A tryptophan near the C-terminus of the target, a CENP-V/GFA domain-containing protein from Sphingomonadales, lay against the CDR3 loop of the starting nanobody. Structures and binding outcomes alike were computed, and only experiments could confirm them.

Target sequence: MNSALSATCHCGAVGITIPAAPDYLNDCNCSLCVTRGGLWGYFSPADVTISGETHGYIRADLKQAALSTHWCAHCGSTTHWTALDPAYDRMGVNMRLFDPAAYARVEIRPIDGRSWEG

Starting nanobody: QVQLVESGGGLVQAGGSLRLSCGASGTSLSEMVMGWYRQASGKQRELVASIDFDGYIKYADSVKGRFTISRDNAKNTVYLQMNSLKPEDTAVYYCKAIKIRHLYARSYWGQGTQVTVSS

Predicted structure:
Amino acid sequence: MNSALSATCHCGAVGITIPAAPDYLNDCNCSLCVTRGGLWGYFSPADVTISGETHGYIRADLKQAALSTHWCAHCGSTTHWTALDPAYDRMGVNMRLFDPAAYARVEIRPIDGRSWEG
Amino acid sequence: QVQLVESGGGLVQAGGSLRLSCGASGTSLSEMVMGWYRQASGKQRELVASIDFDGYIKYADSVKGRFTISRDNAKNTVYLQMNSLKPEDTAVYYCKAIKIRHLYARSYWGQGTQVTVSS
Repeated sequence: MNSALSATCHCGAVGITIPAAPDYLNDCNCSLCVTRGGLWGYFSPADVTISGETHGYIRADLKQAALSTHWCAHCGSTTHWTALDPAYDRMGVNMRLFDPAAYARVEIRPIDGRSWEG
Repeated sequence: QVQLVESGGGLVQAGGSLRLSCGASGTSLSEMVMGWYRQASGKQRELVASIDFDGYIKYADSVKGRFTISRDNAKNTVYLQMNSLKPEDTAVYYCKAIKIRHLYARSYWGQGTQVTVSS
């Protein structure tokens, strides 16, 4: 069992604690993710603690969106995404909030989200 | 064309058991998030159990320890074993399959199967 890791957004208002570094990171190339700069570690929401106020965005251009992407209400740092359907028991944490050393050896997997854009 | 077909519903006395099946055609369930939902008369549809493509399982608190979700990828079928049934479990039960690619989803519903638990 690895030690839990914690990070905050730039201003400190949002805090995130995860149980360990993720097994891999998802790097999505879709039009939203490239502008948000998220580098996503996937976790069950039950294993992640988030404090502080965030705003969420569900892409209005999609016929069916899976996720809401979030950022700190004060400083704008990209924090996480949450699943819209409760059957999908996953969330994404923006690992860029953490010390780069904590994920330096973690495999990065590209996700071709742009190919799903219609 | 993806189709989901539920079976196994019916009338059962309290304390009894039923097994629901959800068979799929037109897609492989092995890459999907699968959920069983139920809707009692006059209520909103609620998640009962889910199993994802990595085998992670979630249950609603009201059914933990009584219901078991499972997946048979070779038969392209998802099951819900319902034991120790209560009148409160009476509802139409729906199977849902969700294909997810990060921000994007495609989901499919079955037609539903009625479960009625008499006291």

Numbering runs sequentially along each chain, not by an antibody scheme, and every change was made in the binder.

Binder His102 began in a pocket formed by target Cys28, Cys33, Trp40, Tyr42, Leu67 and Trp81. Neighboring CDR3 residues met target Trp116 and the Gln64–Ala66 loop, while CDR1, CDR2 and the framework faced the target loop from Asp85 to Arg90.

## Trial 1

Predicted binding after serine in place of Asp52, methionine in place of Ile98 and arginine in place of Lys99 was weaker. The CDR3 replacements kept their contacts with target Asp85 and Trp116. In CDR2, neutral Ser52 gave up the salt bridge to target Arg90, and binder Phe53 left target Tyr88. These losses may have contributed.

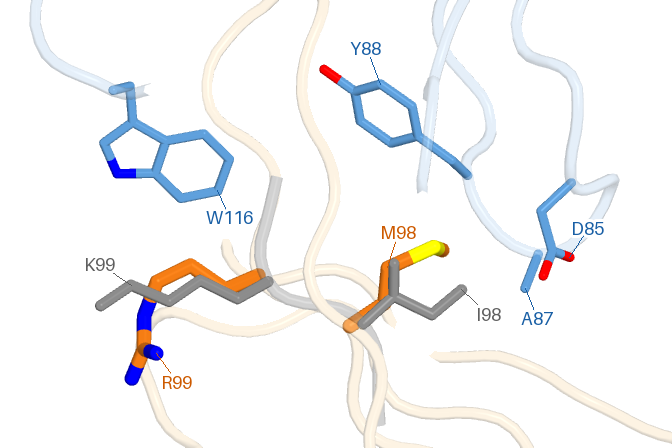
Methionine in place of Ile98 and arginine in place of Lys99 near target Asp85 and Trp116, with old side chains gray, new ones orange and target residues blue. Throughout, dashed lines are the polar contacts of just the one model drawn; the text follows the consensus of the predictions, so the two can differ.

## Trial 2

Following leucine in place of Tyr56, histidine in place of Lys96 and lysine in place of Arg101, the target was predicted to be bound about as well as by the running best. Leu56 still touched target Asp89 but lacked tyrosine's hydrogen bonds to it and Ser44. His96 surrendered the salt bridge to target Asp85, and Lys101 stayed against target Trp116. The lost polar contacts seemed dispensable, and the starting design was retained.

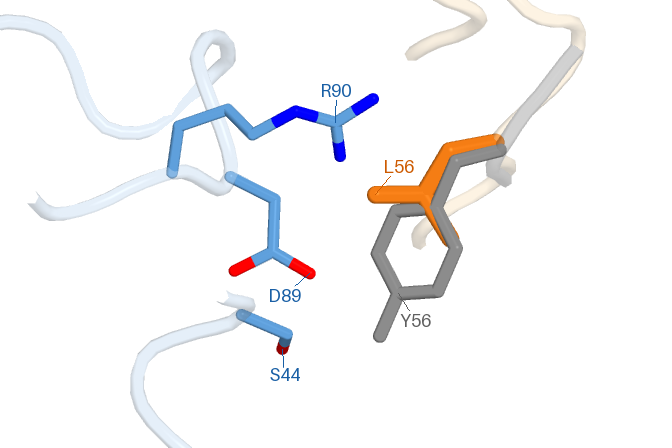
Leucine in place of Tyr56, with target Ser44, Asp89 and Arg90.

## Trial 3

Applied to the running best, tyrosine in place of His102, tyrosine in place of Leu103 and phenylalanine in place of Arg106 disfavored predicted binding. Tyr102 left the pocket for target Ile111 and Trp116, perhaps being too long to fit. Tyr103 lost the backbone hydrogen bond to target Ala66, while position 106 still only grazed target Gln64.

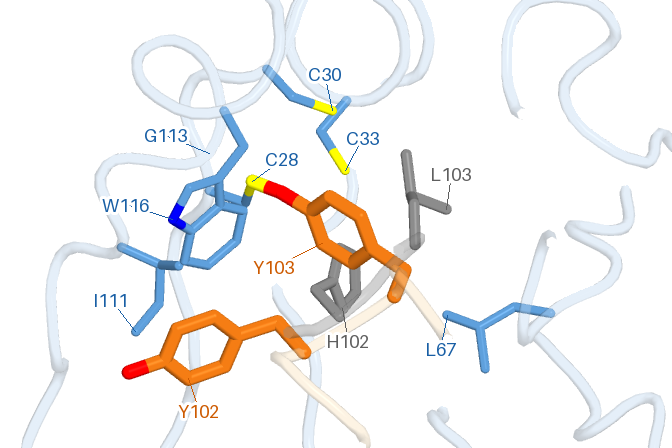
Tyrosine in place of both His102 and Leu103, with target Cys28, Cys33, Leu67 and Trp116.

## Trial 4

Looked at alanine in place of Tyr56, lysine in place of Leu103 and tryptophan in place of Arg106. Predicted call: reduced binding. Ala56 no longer reached the target, and Trp106 remained peripheral. Lys103 kept most of leucine's contacts and hydrogen-bonded to target Thr69, but binder His102 lost its packing against target Cys33, Trp40 and Leu67. Disturbing the pocket may have outweighed the new bond.

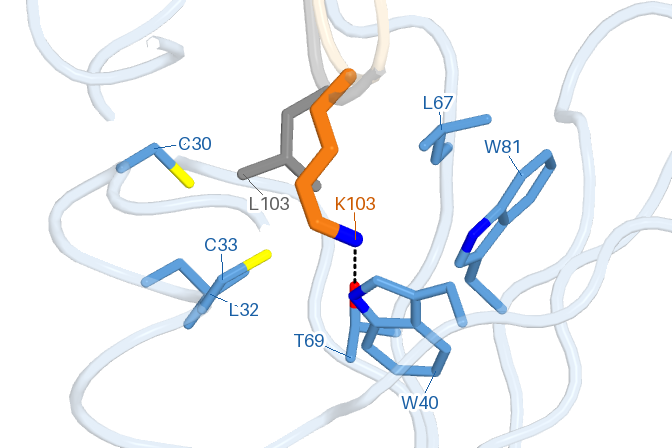
Lysine in place of Leu103, with target Leu32, Cys33, Leu67 and Thr69.

## Trial 5

With tryptophan in place of Val33, aspartate in place of Tyr104 and isoleucine in place of Ala105, predicted affinity fell sharply. No reliable bound arrangement emerged, so only the old contacts offered clues. Binder Val33 and Ala105 had fitted against target loops, where bulk might clash. Asp104 replaced a ring lying on target Leu62, Trp116 and Glu117 with a charge that Glu117 could repel.

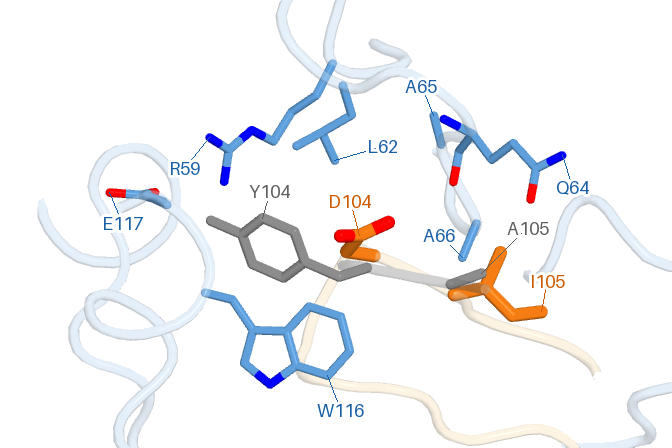
Aspartate in place of Tyr104 and isoleucine in place of Ala105, with target Leu62, Gln64, Trp116 and Glu117.

## Trial 6

Modelled binding after threonine in place of Phe53, leucine in place of Tyr56 and glycine in place of Arg101 was weaker. Both CDR2 replacements lost touch with the target, and Gly101 only brushed target Trp116. Since Leu56 had been tolerated in trial 2, the packing lost at target Tyr88 or Trp116 was the likelier cost.

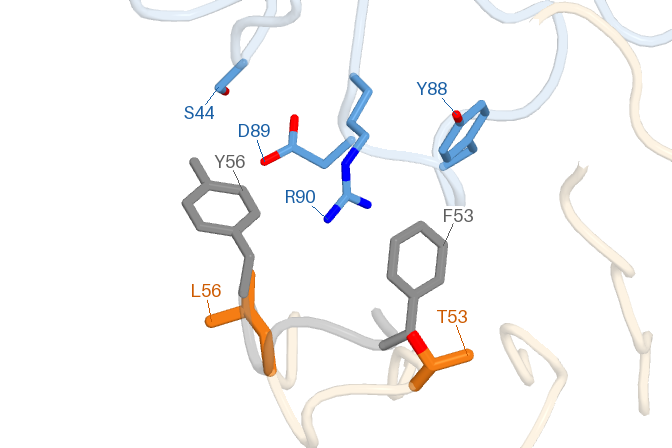
Threonine in place of Phe53 and leucine in place of Tyr56, with target Tyr88, Asp89 and Arg90.

## Trial 7

Following valine in place of Ile100, histidine in place of Leu103 and arginine in place of Tyr104, the target was predicted to be bound better than by the running best. Val100 stayed against target Tyr88. His103 traded target Leu32 and Cys33 for Arg59 and kept the backbone bond to Ala66. Arg104 lay along target Leu62 and Trp116 and hydrogen-bonded to the Gly113 backbone, possibly offsetting repulsion from nearby Arg59. All three changes were carried forward, their separate contributions unknown.

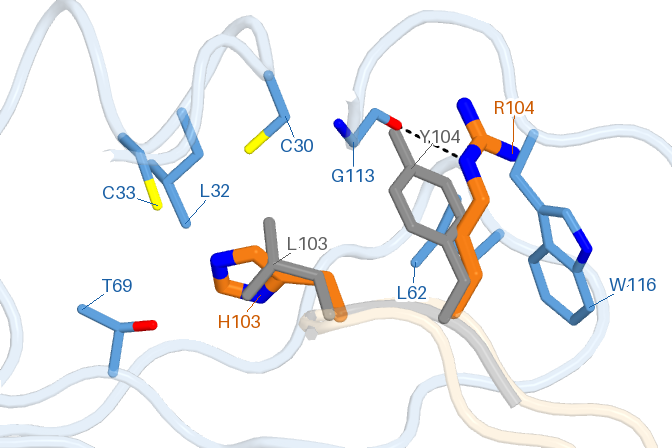
Histidine in place of Leu103 and arginine in place of Tyr104, with target Cys30, Leu62, Gly113 and Trp116.

## Trial 8

Applied to the running best, tyrosine in place of His102, tyrosine in place of His103 and phenylalanine in place of Arg106 strongly disfavored predicted binding. The complex could not be modelled with confidence. The same residues had fared poorly in trial 3, again suggesting that the pocket and its rim could not accommodate the paired tyrosines.

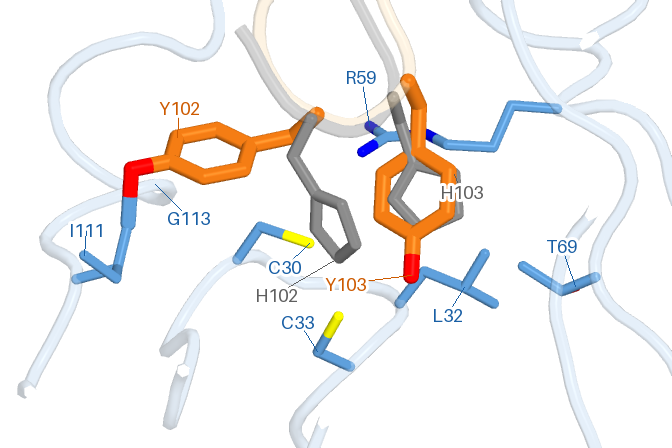
Tyrosine in place of both His102 and His103, with target Cys30, Cys33 and Arg59.

## Trial 9

Looked at glycine in place of Ser50, proline in place of Ile98 and histidine in place of Arg104. Predicted call: greatly reduced binding, with no dependable placement of the binder. Glycine removed the hydroxyl that had bonded to the target Ala87 backbone. Proline may have distorted CDR3 beside target Asp85, and histidine lacked arginine's reach toward target Gly113.

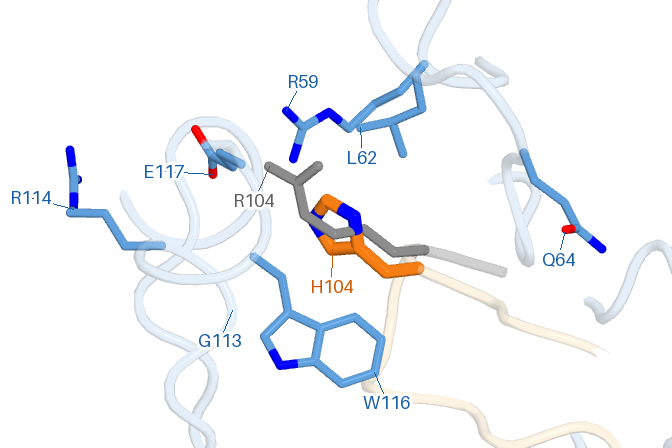
Histidine in place of Arg104, with target Leu62, Gly113 and Trp116.

## Trial 10

With leucine in place of Val33, proline in place of Arg101 and leucine in place of His103, predicted affinity dropped steeply and the binding geometry was uncertain. Leucine had served at position 103 originally, so suspicion fell elsewhere. Proline removed a long side chain from target Trp116 and may have bent the backbone leading into the pocket, though Leu33 could not be cleared.

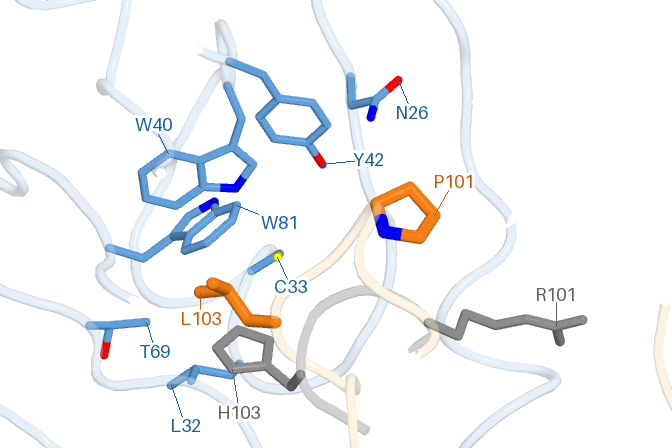
Proline in place of Arg101 and leucine in place of His103, with target Leu32, Cys33, Trp40 and Trp81.

## Trial 11

Predicted binding after glycine in place of Tyr56, arginine in place of Ile98 and asparagine in place of Arg104 was much weaker. Gly56 lost contact with target Arg90, but Arg98 gained a salt bridge to target Asp85. Asn104 still met target Leu62 and Trp116, bonding to the latter's backbone instead of Gly113. These contacts did not explain so large a decline.

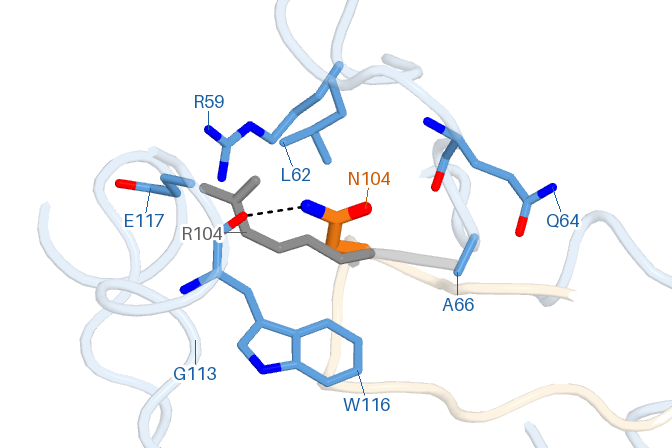
Asparagine in place of Arg104, with target Leu62, Gly113 and Trp116.

## Trial 12

Following arginine in place of Ile98, tryptophan in place of His102 and lysine in place of His103, the target was predicted to be bound far worse than by the running best. No trustworthy complex was obtained. Tryptophan was probably too large for the pocket, and Lys103 brought positive charge to a position beside target Arg59.

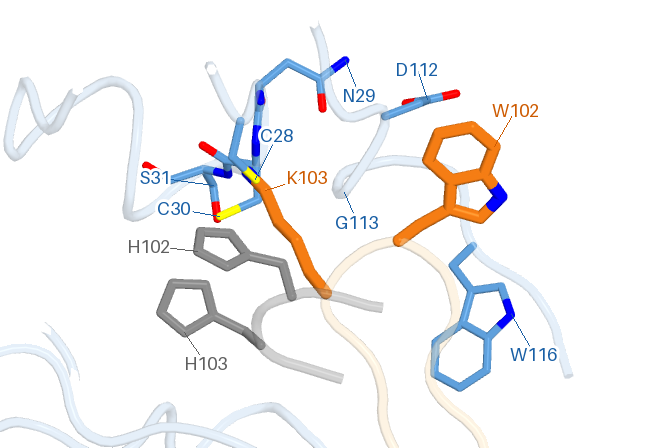
Tryptophan in place of His102 and lysine in place of His103, laid onto the earlier design's pose near target Cys28, Cys30 and Trp116.

## Trial 13

Applied to the running best, valine in place of Leu29, isoleucine in place of Val33 and leucine in place of Ile98 favored predicted binding. Position 29 stayed off the interface, Ile33 kept target Ala87 and Tyr88, and Leu98 kept target Asp85. Binder Val100 gained contact with target Ala66, and binder Arg104 bonded to the target Trp116 backbone, although several CDR2 contacts disappeared. Subtle hydrophobic repacking may have seated CDR3 better. All three changes were carried forward.

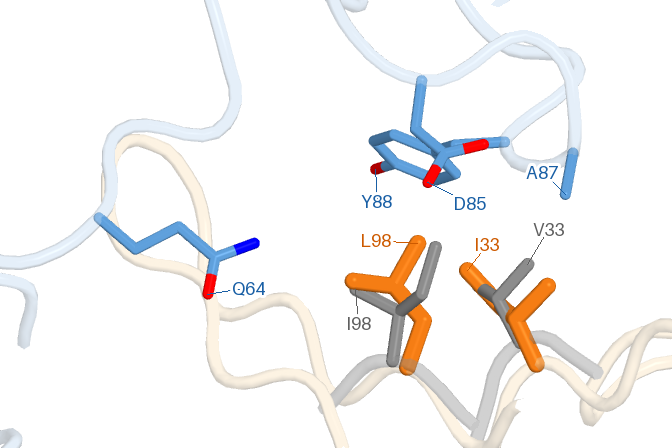
Isoleucine in place of Val33 and leucine in place of Ile98, with target Asp85, Ala87 and Tyr88.

## Trial 14

Looked at asparagine in place of Arg101, asparagine in place of His103 and phenylalanine in place of Ala105. Predicted call: greatly reduced binding. Asn101 still touched target Trp116, but Asn103 lost histidine's packing against target Arg59 and Leu67. Phe105 reached target Asp85 and Tyr88, while binder Val100 came away from target Ala66. The new ring may have crowded the loop.

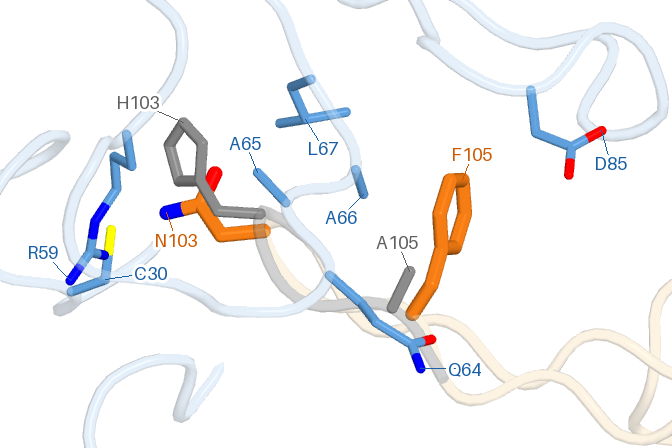
Asparagine in place of His103 and phenylalanine in place of Ala105, with target Arg59, Ala66, Leu67 and Asp85.

## Trial 15

With glutamate in place of each of Phe53, Asp54 and Arg106, predicted affinity roughly held. Positions 53 and 106 made little or no contact before or after. Glu54 and the unchanged Asp52 both lost their salt bridges to target Arg90, suggesting that these mattered little here, unless the easing of repulsion between binder Arg104 and target Arg59 compensated. The changes were not kept.

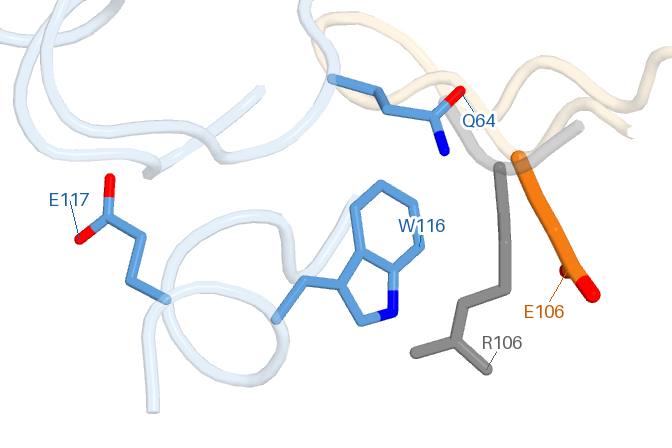
Glutamate in place of Arg106, with target Gln64, Trp116 and Glu117.

## Trial 16

Modelled binding after asparagine in place of Asp54, glycine in place of Ala105 and glycine in place of Ser107 was weaker. The salt bridges to target Arg90 vanished, as had been tolerated in trial 15. The glycines kept their backbone bonds to target Gln64 but lost side-chain contacts with that loop, and binder His102 lost its hydrogen bond to target Tyr42. A looser CDR3 was a plausible cause.

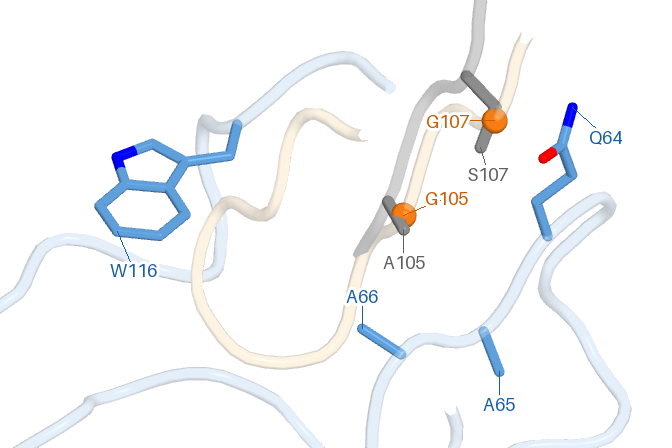
Glycine in place of both Ala105 and Ser107, with target Gln64 and Ala66.

## Trial 17

Following arginine in place of Lys58, glutamine in place of Val100 and aspartate in place of His103, the target was predicted to be bound far worse than by the running best. Arg58 and Asp103 formed salt bridges to target Asp89 and Arg59, respectively, and Gln100 kept valine's partners. However, backbone pairing broke between binder 103 and target Ala66 and between binder Ala105 and target Gln64, which probably cost more than the charge pairs returned.

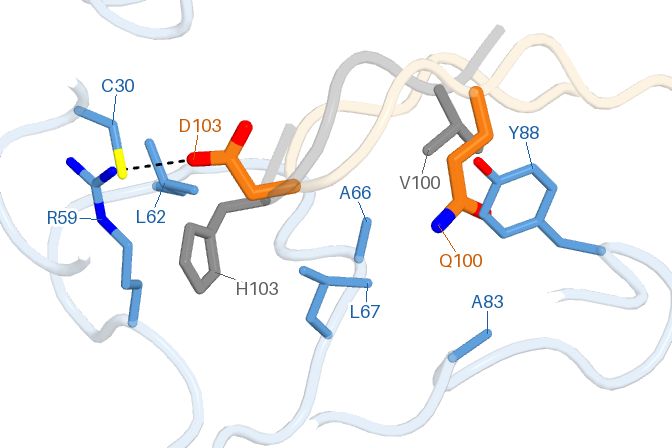
Aspartate in place of His103 and glutamine in place of Val100, with target Arg59, Ala66, Leu67 and Tyr88.

## The final design

The overall best came from trial 13 and carried Val29, Ile33, Leu98, Val100, His103 and Arg104. It was predicted to bind far better than the start, with moderate confidence in the modelled interface.

Final sequence: QVQLVESGGGLVQAGGSLRLSCGASGTSVSEMIMGWYRQASGKQRELVASIDFDGYIKYADSVKGRFTISRDNAKNTVYLQMNSLKPEDTAVYYCKALKVRHHRARSYWGQGTQVTVSS

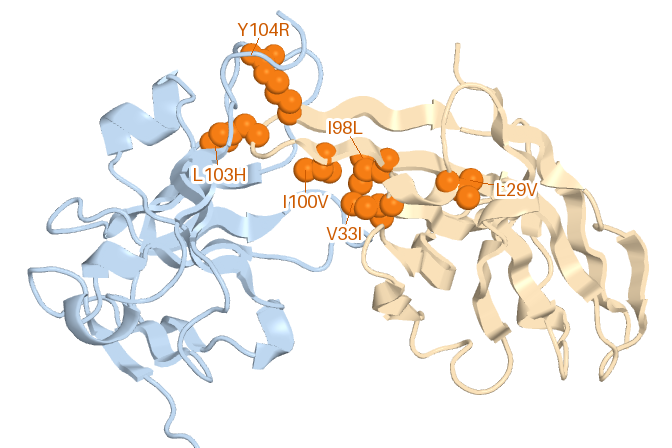
The final complex, with the target pale blue, the binder pale orange and side chains that differ from the start as orange spheres.

## What the target wanted

Because changes always came in groups, preferences at single positions remained inferences. The predictions favored an interface carried by CDR3, with histidine at binder 102 in the pocket lined by target Trp40 and Trp81. They favored histidine at 103 against target Arg59 and Leu67, and long side chains such as arginine at 101 and 104 along target Trp116. Alanine at 105 and serine at 107 suited the target Gln64–Ala66 loop, with backbone pairing from 103 and 105 intact. Modest aliphatic residues at binder 33, 98 and 100 suited the target's Asp85–Tyr88 surface.

The predictions argued against larger rings at 102, bulk or glycine at 105, and proline within CDR3. Salt bridges at the edge appeared expendable, and new ones were not worth loosening the loop that held the pocket.